# Shaping a nanobody against a tRNA sulfurtransferase

A tyrosine projects from a helix of this tRNA sulfurtransferase, offering a binder both a broad aromatic face and a hydroxyl group. Around it lie a histidine, several nonpolar side chains and loops with accessible backbone. The binder studied at this site was a nanobody. Its structures, and every verdict on whether binding rose or fell, were computed rather than measured.

Target sequence: MEQKGLLLISGGVDSPVAGKILIDQGIKLTAVHFDLQPYTDDAPAKKCVQLARQLGINHLTIVPMGPAFAAASHVEHRLYFVLTKRMMIKAASDLAKKEGIPFLVTGENLGQVSSQTLTNLSVIDAASPIPVIRPLLAYDKEEIIDLSRKLGLFEVSSGPEVCDVLGPTHPKTRAKIRDVLREEETIMPQKHIDEALSKAVVHDF

Starting nanobody: EVQLVESGGGLVQAGGSLRLSCVASGITGRLGYMAWYRQPPGNERDWVATIMFDNTDYADSVKGRFTVSRDNAKNTLYLQMNSLEPEDTATYYCWDYFRGIWGQGTLVTVSS

Predicted starting complex, target first:
């Protein structure tokens, strides 16, 4: 298979739209969902199964990432967003490597939340040895919603994502890689990533 | 459907104490990363306190006076508020980070 990508899919609006854009350009996608149970219910995972089927994605891996996120609980809370995003990106890159997939796809866009800046996205990407493609990077929220409706994805995917509902919190908007790496040493992220991946459940359609 | 319901607000004299509760109903799991916010009359919603699993943090204006805690068996978040000041008058909301939901709020009025 040429030009194959791994989509990080959530139950929100952005990631299914990002996936559909690439599929319509002839790119083949598999998908991964990072399930945050027991700190969420099972609705996000169920939505991701629905969305993967609707997108024509035949292979979805669901990774139980809740424990890995809990292990990050000892870090400075303003860095938590960046640290947990780095854990997801590293886990996705490990899965992609195992499956022979050369790039990752996310639905991330600038200004979705105050912590989703180019500086933070650069620090997040440093956790991945393979490219991270962001088809929606420069899209605004209304453009993404309009596309979701045109593509028939909105009704299934509507609802909050973690990063969309942070509210007026104190996450860093300009995390420094040095500070992030120092905090990461305290949580041993690779150990928790390996455990989460070992418990992943594959859905083939 | 998961809901957050705050209670324990009311009228209290300056220097007094209140304990707010936020009960998570309809939960099939656990509380992980929770926070308290407050909205003073005519103002924006301000961060008060965070409990991220076992890690707590507080806004400077409430450090030493407020304590956030959680009872996992009851899926309940608490805010113990001591040495209340008139500036603490606000509607207090709890918030669940991972679920992305807010409670309805409970009003605290601190009279001088």
């Amino acid at each position: 298979m040429e030009q194959k990508g791994l989509l990080l899919i959530s139950g929100g609006v952005d990631s299914p739209v990002a996936g559909k854009i690439l599929i319509d350009q002839g790119i083949k996608l598999t998908a991964v969902h990072f399930d945050l149970q027991p700190y969420t219910d099972d609705a996000p995972a169920k939505k991701c199964v629905q969305l993967a089927r609707q997108l024509g994605i035949n292979h979805l891996t669901i990774v139980p990432m809740g424990p890995a996120f809990a292990a990050a609980s000892h870090v400075e809370h303003r860095l938590y967003f960046v640290l947990t995003k780095r854990m997801m990106i590293k886990a996705a890159s490990d899965l992609a490597k195992k499956e022979g997939i050369p790039f990752l796809v996310t639905g991330e866009n600038l200004g979705q939340v105050s912590s989703q800046t180019l500086t933070n996205l650069s620090v997040i990407d440093a956790a991945s040895p393979i490219p991270v493609i962001r088809p929606l990077l420069a899209y605004d929220k209304e453009e993404i919603i309009d596309l979701s409706r045109k593509l028939g994805l909105f009704e299934v995917s509507s609802g909050p994502e973690v990063c969309d509902v942070l509210g007026p919190t104190h996450p860093k908007t300009r995390a420094k890689i040095r500070d992030v790496l120092r905090e990461e040493e305290t949580i041993m992220p690779q150990k928790h990533i390996d455990e989460a991946l070992s418990k992943a459940v594959v859905h083939d359609f | 459907e998961v809901q957050l319901v705050e209670s324990g607000g009311g009228l209290v004299q300056a220097g007094g104490s209140l304990r707010l509760s936020c009960v998570a109903s309809g939960i099939t799991g656990r509380l992980g990363y929770m926070a308290w916010y407050r909205q003073p009359p005519g103002n924006e919603r301000d961060w008060v306190a965070t409990i991220m699993f076992d890690n707590t943090d507080y806004a400077d204006s409430v450090k030493g006076r407020f304590t956030v805690s959680r009872d996992n068996a009851k899926n309940t978040l608490y805010l113990q508020m001591n040495s209340l000041e008139p500036e603490d008058t606000a509607t207090y909301y709890c918030w669940d980070y991972f679920r992305g939901i807010w409670g309805q709020g409970t009003l605290v009025t601190v009279s001088s």

Residues are numbered sequentially along each chain, with no antibody numbering scheme. Each mutant was made from the best design so far and compared with it, and all mutations were in the binder.

## 1. G29K/F53H

G29K/F53H was expected to weaken the complex greatly, and the starting design was retained. In CDR2, F53 had rested against target residues Y39, F69, A70 and S73, whereas G29 in CDR1 only grazed P38. The mutant could not be placed reliably. A smaller, more polar histidine may have suited that largely nonpolar patch poorly, although the lysine could also have been responsible.

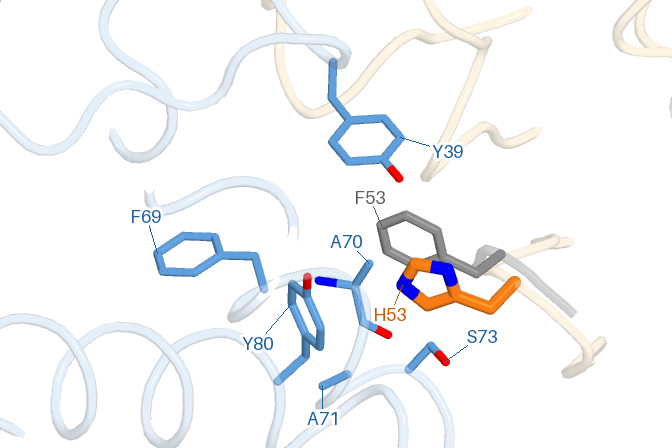
F53H laid onto the earlier design's pose near Y39, F69, A70 and S73, with the old side chain gray, the new one orange and target residues blue. The close-ups each come from a single predicted structure, whose polar contacts are dashed; the text counts only contacts that most of the models share.

## 2. Y97E/F98Y

The CDR3 pair Y97E/F98Y gave a much looser predicted binder and was set aside. Y98 preserved the phenylalanine's contacts with target L36, Y39, F69 and Y80, adding a hydrogen bond to Y80. E97 gave up the tyrosine's packing on target Y80 and L166, instead touching F81 and bonding to the G167 backbone. Binder R99 also lost its hold on the P38 backbone and its packing on Y39. The new hydrogen bonds apparently could not repay the lost packing and the cost of a charge among nonpolar groups.

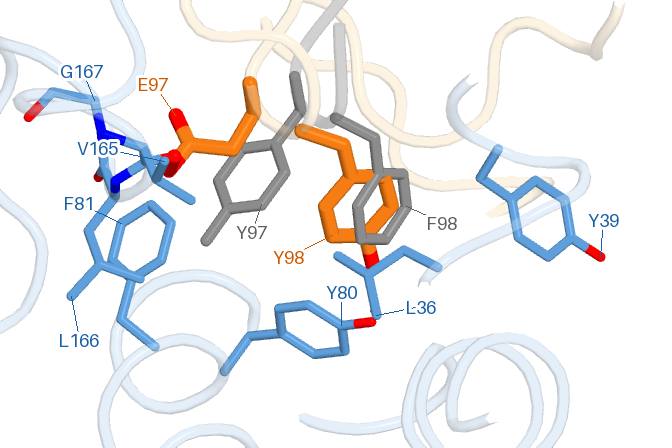
Y97E and F98Y with target L36, Y39, Y80, F81, L166 and G167.

## 3. Y97F/F98L

Following Y97F/F98L, predicted affinity fell sharply, so the starting design stood. Both substitutions were conservative, yet no dependable pose emerged. One removed a hydroxyl near target Y80 and L166, and the other removed the ring lying among L36, Y39, F69 and Y80. Hydrophobic character alone seemed insufficient here.

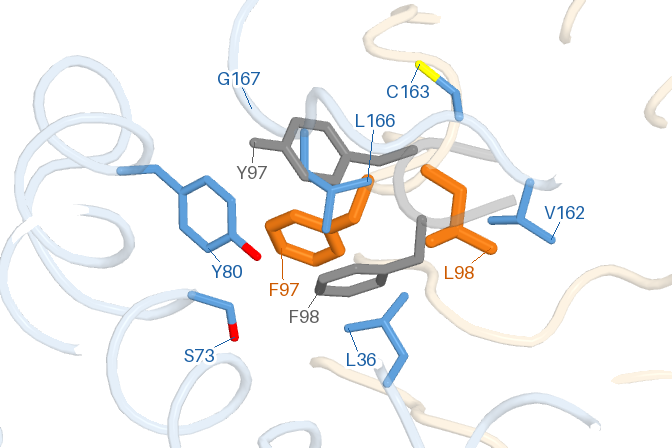
Y97F and F98L with target L36, Y80, V162 and L166.

## 4. N55Y/Y97L

The N55Y/Y97L mutant was predicted to bind far worse and was dropped. N55 in CDR2 had hydrogen-bonded to the target backbone at S73 and V75, a role that a bulky tyrosine would struggle to copy. Leucine also took away the ring that Y97 laid against Y80 and L166. With the pose unresolved, the two effects could not be separated.

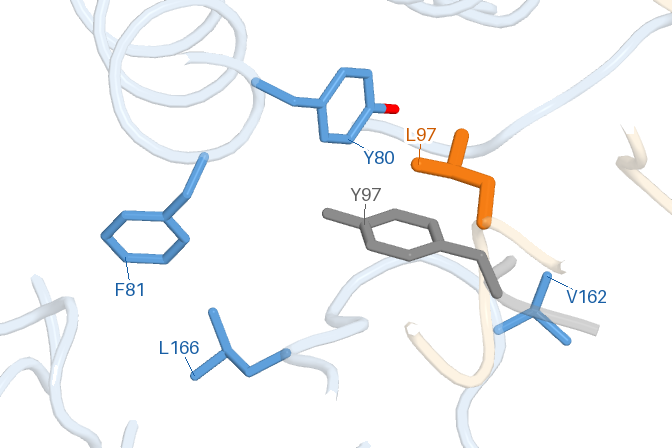
Y97L with target Y80, F81, V162 and L166.

## 5. G29L/F98M

With G29L/F98M, modelled engagement faded markedly, and neither mutation was kept. No convincing placement was found. Flexible methionine may have filled the space between target L36, Y39, F69 and Y80 less well than a rigid ring, or leucine may have crowded CDR1 beside P38.

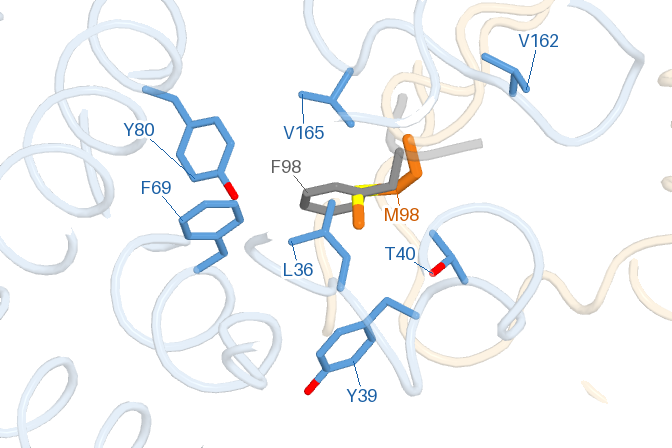
F98M with target L36, Y39, F69 and Y80.

## 6. Y33S/D96Y

Y33S/D96Y was expected to destabilize the complex severely, leaving the starting design in place. In CDR1, Y33 had leaned on target Y80, which serine is probably too short to reach. D96 in CDR3 had only brushed Y39, so a large ring there might have disturbed the loop. The uncertain pose left both explanations open.

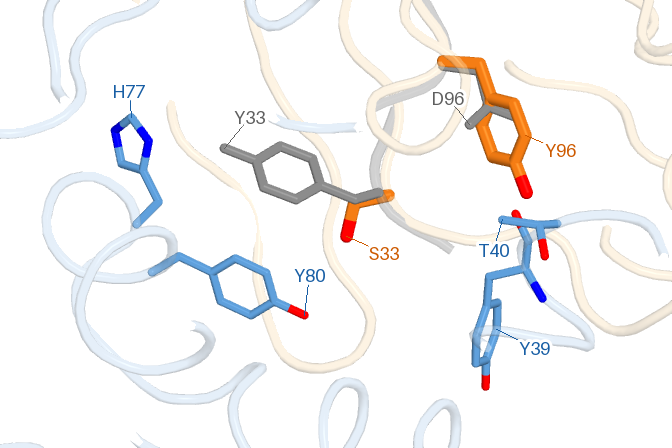
Y33S and D96Y laid onto the earlier design's pose near target Y39, T40, H77 and Y80.

## 7. R30T/G100Q

R30T/G100Q produced a tighter predicted binder, which became the best design so far. In CDR1, T30 kept the arginine's backbone-to-backbone hydrogen bond with target P38 and its packing on P38 and Y39, so a long, charged side chain appeared unnecessary. In CDR3, G100 had skimmed P160, and Q100 made similarly faint contact with E161, L166 and G167.

Elsewhere, binder T50 settled against target H77, M52 against V75 and Y97 against G167. The gain may have reflected a better overall fit, but neither mutation could be credited alone.

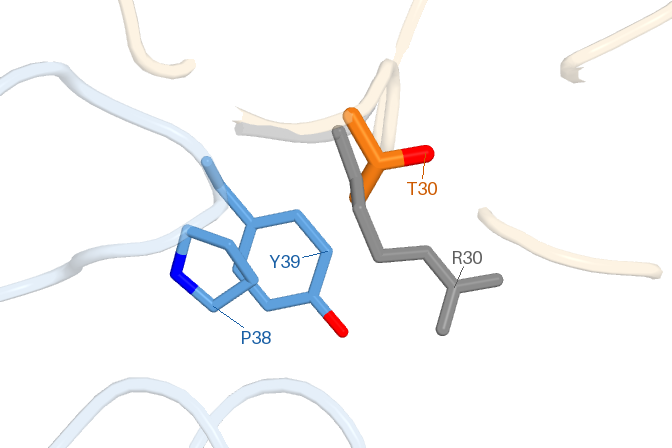
R30T with target P38 and Y39.

## 8. L31G/G32F

After L31G/G32F, computed affinity decreased, and the R30T/G100Q design was retained. Both original CDR1 residues had lightly touched target Y39. G31 made no stable contact, while F32 packed on Y39 and binder F53 gained contact with Y80. However, T30 lost its backbone bond to P38 and its packing on P38 and Y39. Relocating the glycine plausibly reshaped the loop at the expense of that anchor.

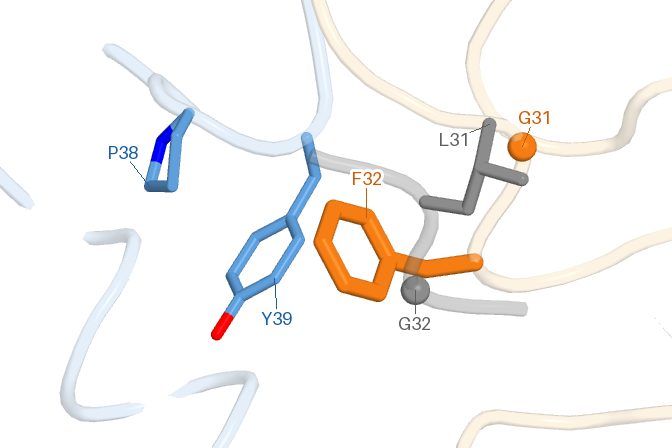
L31G and G32F with target P38 and Y39.

## 9. F98R/R99Y

The F98R/R99Y mutant was predicted to bind far more weakly and was discarded. Its pose was indeterminate. The mutations put a charge where F98 had occupied a hydrophobic cluster, and replaced R99, which had bonded to the target backbone at P38 and Y39 and lain against Y39 and T40. The order of aromatic and cationic side chains probably mattered.

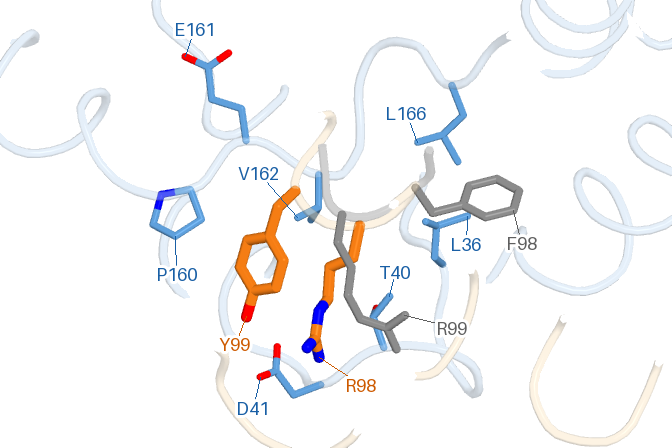
F98R and R99Y with target L36, T40, D41, E161 and L166.

## 10. G29S/T50K

Under G29S/T50K, predicted engagement dropped steeply, and the pair was not adopted. S29 turned a glancing contact with target P38 into a hydrogen bond to its backbone. K50 in CDR2 still packed on H77 and also bonded to the backbone of S73 and V75. Binder Y33 and N55 gained bonds to H77 and S73, respectively, while M52 left V75 and H77 for A70. Binder D57 was also no longer close to the like charge of E76. These mostly attractive changes did not explain the outcome.

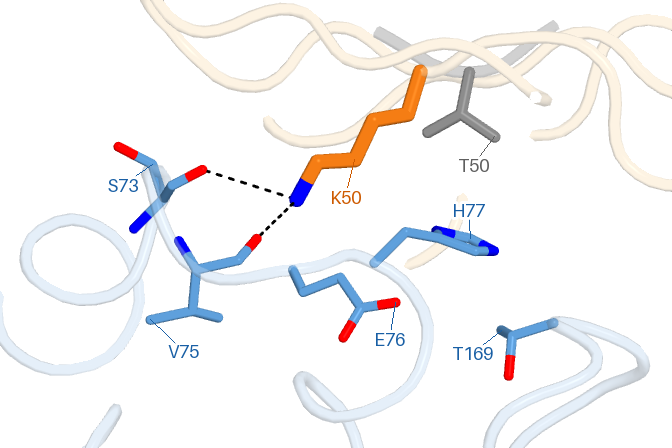
T50K with target S73, V75, E76 and H77.

## 11. M52Y/Q100R

M52Y/Q100R was expected to weaken the complex, so R30T/G100Q remained the best design so far. M52 had spread across target S73, V75, H77 and Y80. Tyrosine retained only the packing on H77, though it bonded to the backbone of V75 and H77. R100 remained peripheral, near E161 and V165. Binder F53 gained contact with Y80, and T50 lost H77. An adaptable methionine may have fitted this surface better than a rigid ring.

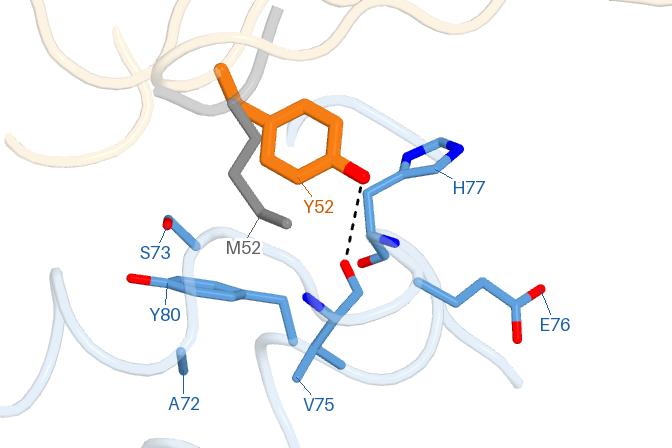
M52Y with target S73, V75, H77 and Y80.

## 12. T50G/F98V

T50G/F98V yielded a far looser predicted binder and was not carried forward. No pose could be trusted. Glycine removed the side chain that had met target H77, and valine was probably too short to span L36, Y39, F69 and Y80 as phenylalanine had.

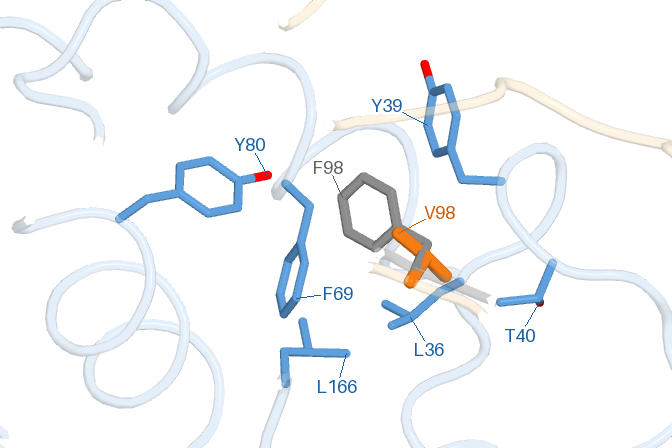
F98V laid onto the earlier design's pose among target L36, Y39, F69 and Y80.

## 13. Y33R/F53Y

With Y33R/F53Y, computed affinity declined heavily, and the best design so far was unchanged. Arginine replaced the ring against target Y80, while tyrosine added a hydroxyl to the ring against Y39, A70 and S73. Either could have upset the fit, and without a reliable pose the cause remained unassigned.

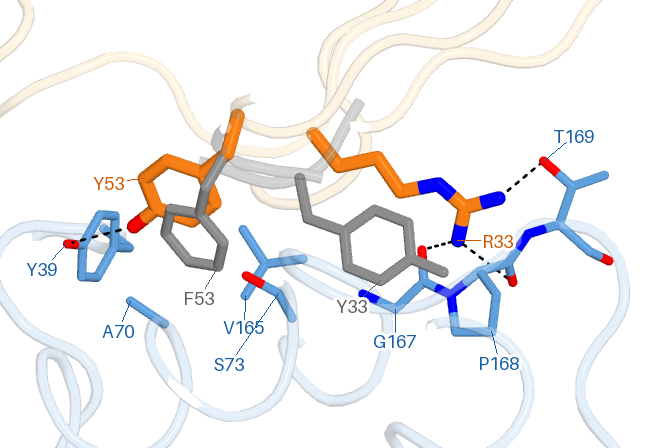
Y33R and F53Y with target Y39, A70, S73 and V165.

## 14. G32T/D57R

The G32T/D57R mutant was predicted to bind much worse and was dropped. D57 in CDR2 sat near the like-charged target E76, so reversing its charge was chemically plausible. But the aspartate also packed on H77 and hydrogen-bonded to it. The mutant had no well-defined pose, perhaps because that interaction was lost or because threonine strained CDR1 beside Y39.

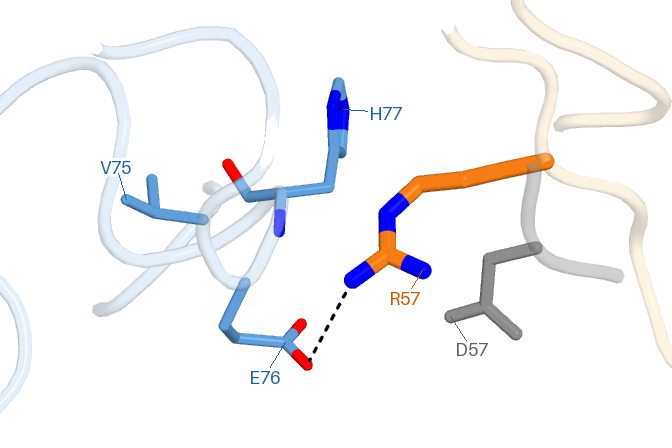
D57R with target V75, E76 and H77.

## 15. G32V/Y33H

After G32V/Y33H, modelled engagement fell substantially, and neither mutation was retained. The pose was again uncertain. Histidine offered target Y80 a smaller ring than tyrosine had. Valine, like phenylalanine and threonine before it, replaced the glycine near Y39, suggesting that the loop needed flexibility or little bulk there.

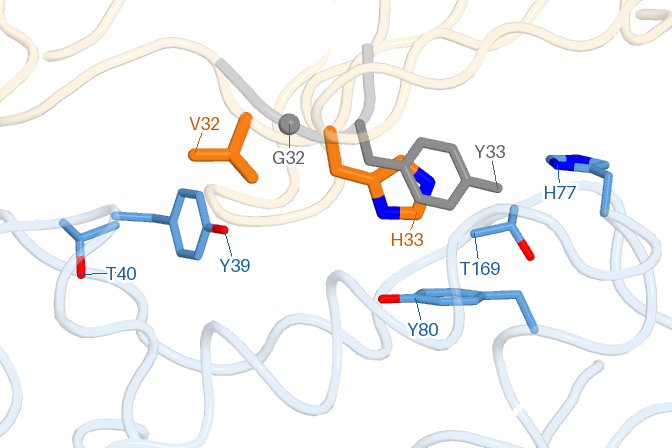
G32V and Y33H with target Y39, T40, H77 and Y80.

## 16. Y33R/Q100G

Y33R/Q100G was expected to strengthen the complex and became the best design so far. R33 preserved the packing on target Y80 and added hydrogen bonds to the backbone of S73 and V75. Arginine suits such a dual role, with a hydrocarbon stem for packing and a tip that donates to carbonyls. The restored G100 made no lasting contact, giving up only the glutamine's faint ones. Binder M52 shifted from V75 and H77 to A70, T50 left H77, and N55 packed on and bonded to S73.

The contrast with mutant 13 cast suspicion on F53Y, although those two designs also differed at position 100.

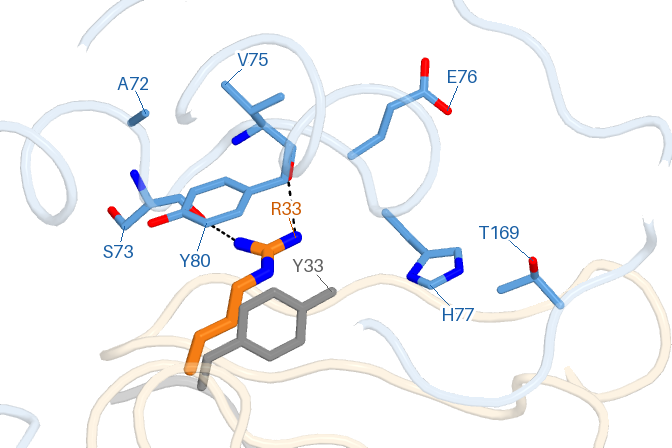
Y33R with target S73, V75, H77 and Y80.

## What the target wants from a binder

The best design overall differed from the start only by R30T and Y33R, and had a confidently modelled interface and better predicted binding.

Final nanobody: EVQLVESGGGLVQAGGSLRLSCVASGITGTLGRMAWYRQPPGNERDWVATIMFDNTDYADSVKGRFTVSRDNAKNTLYLQMNSLEPEDTATYYCWDYFRGIWGQGTLVTVSS

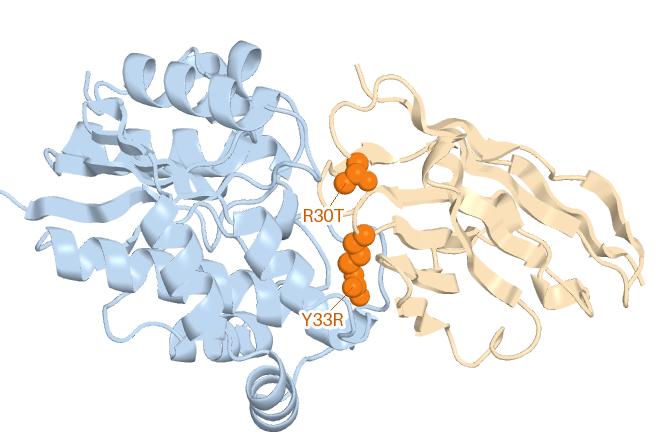
The final complex, with the target pale blue, the binder pale orange and the side chains that differ from the start as orange spheres.

Because mutations came in pairs, preferences at single positions remained inferences. The predictions favored an aromatic core: binder F98 among target L36, Y39, F69 and Y80, F53 against Y39, A70 and S73, and Y97 against Y80 and L166, with a final hydrogen bond to T84. Every mutant that altered one of these rings fared far worse.

Around that core, they favored polar groups that met the target backbone while preserving packing: T30 at P38, R33 at S73 and V75, and R99 at Y39. They also favored a flexible M52, a compact N55 bonding to S73, D57 bonding to H77 despite nearby E76, and glycine at 29 and 32. Framework residues completed the surface, with W47 on target H77, Y37 bonding to the L166 backbone, and R45 and W102 on P168.

The changes to avoid, by these predictions, were shrinking or charging the core rings, adding bulk that could displace CDR1 from P38, and trading established packing for extra hydrogen bonds.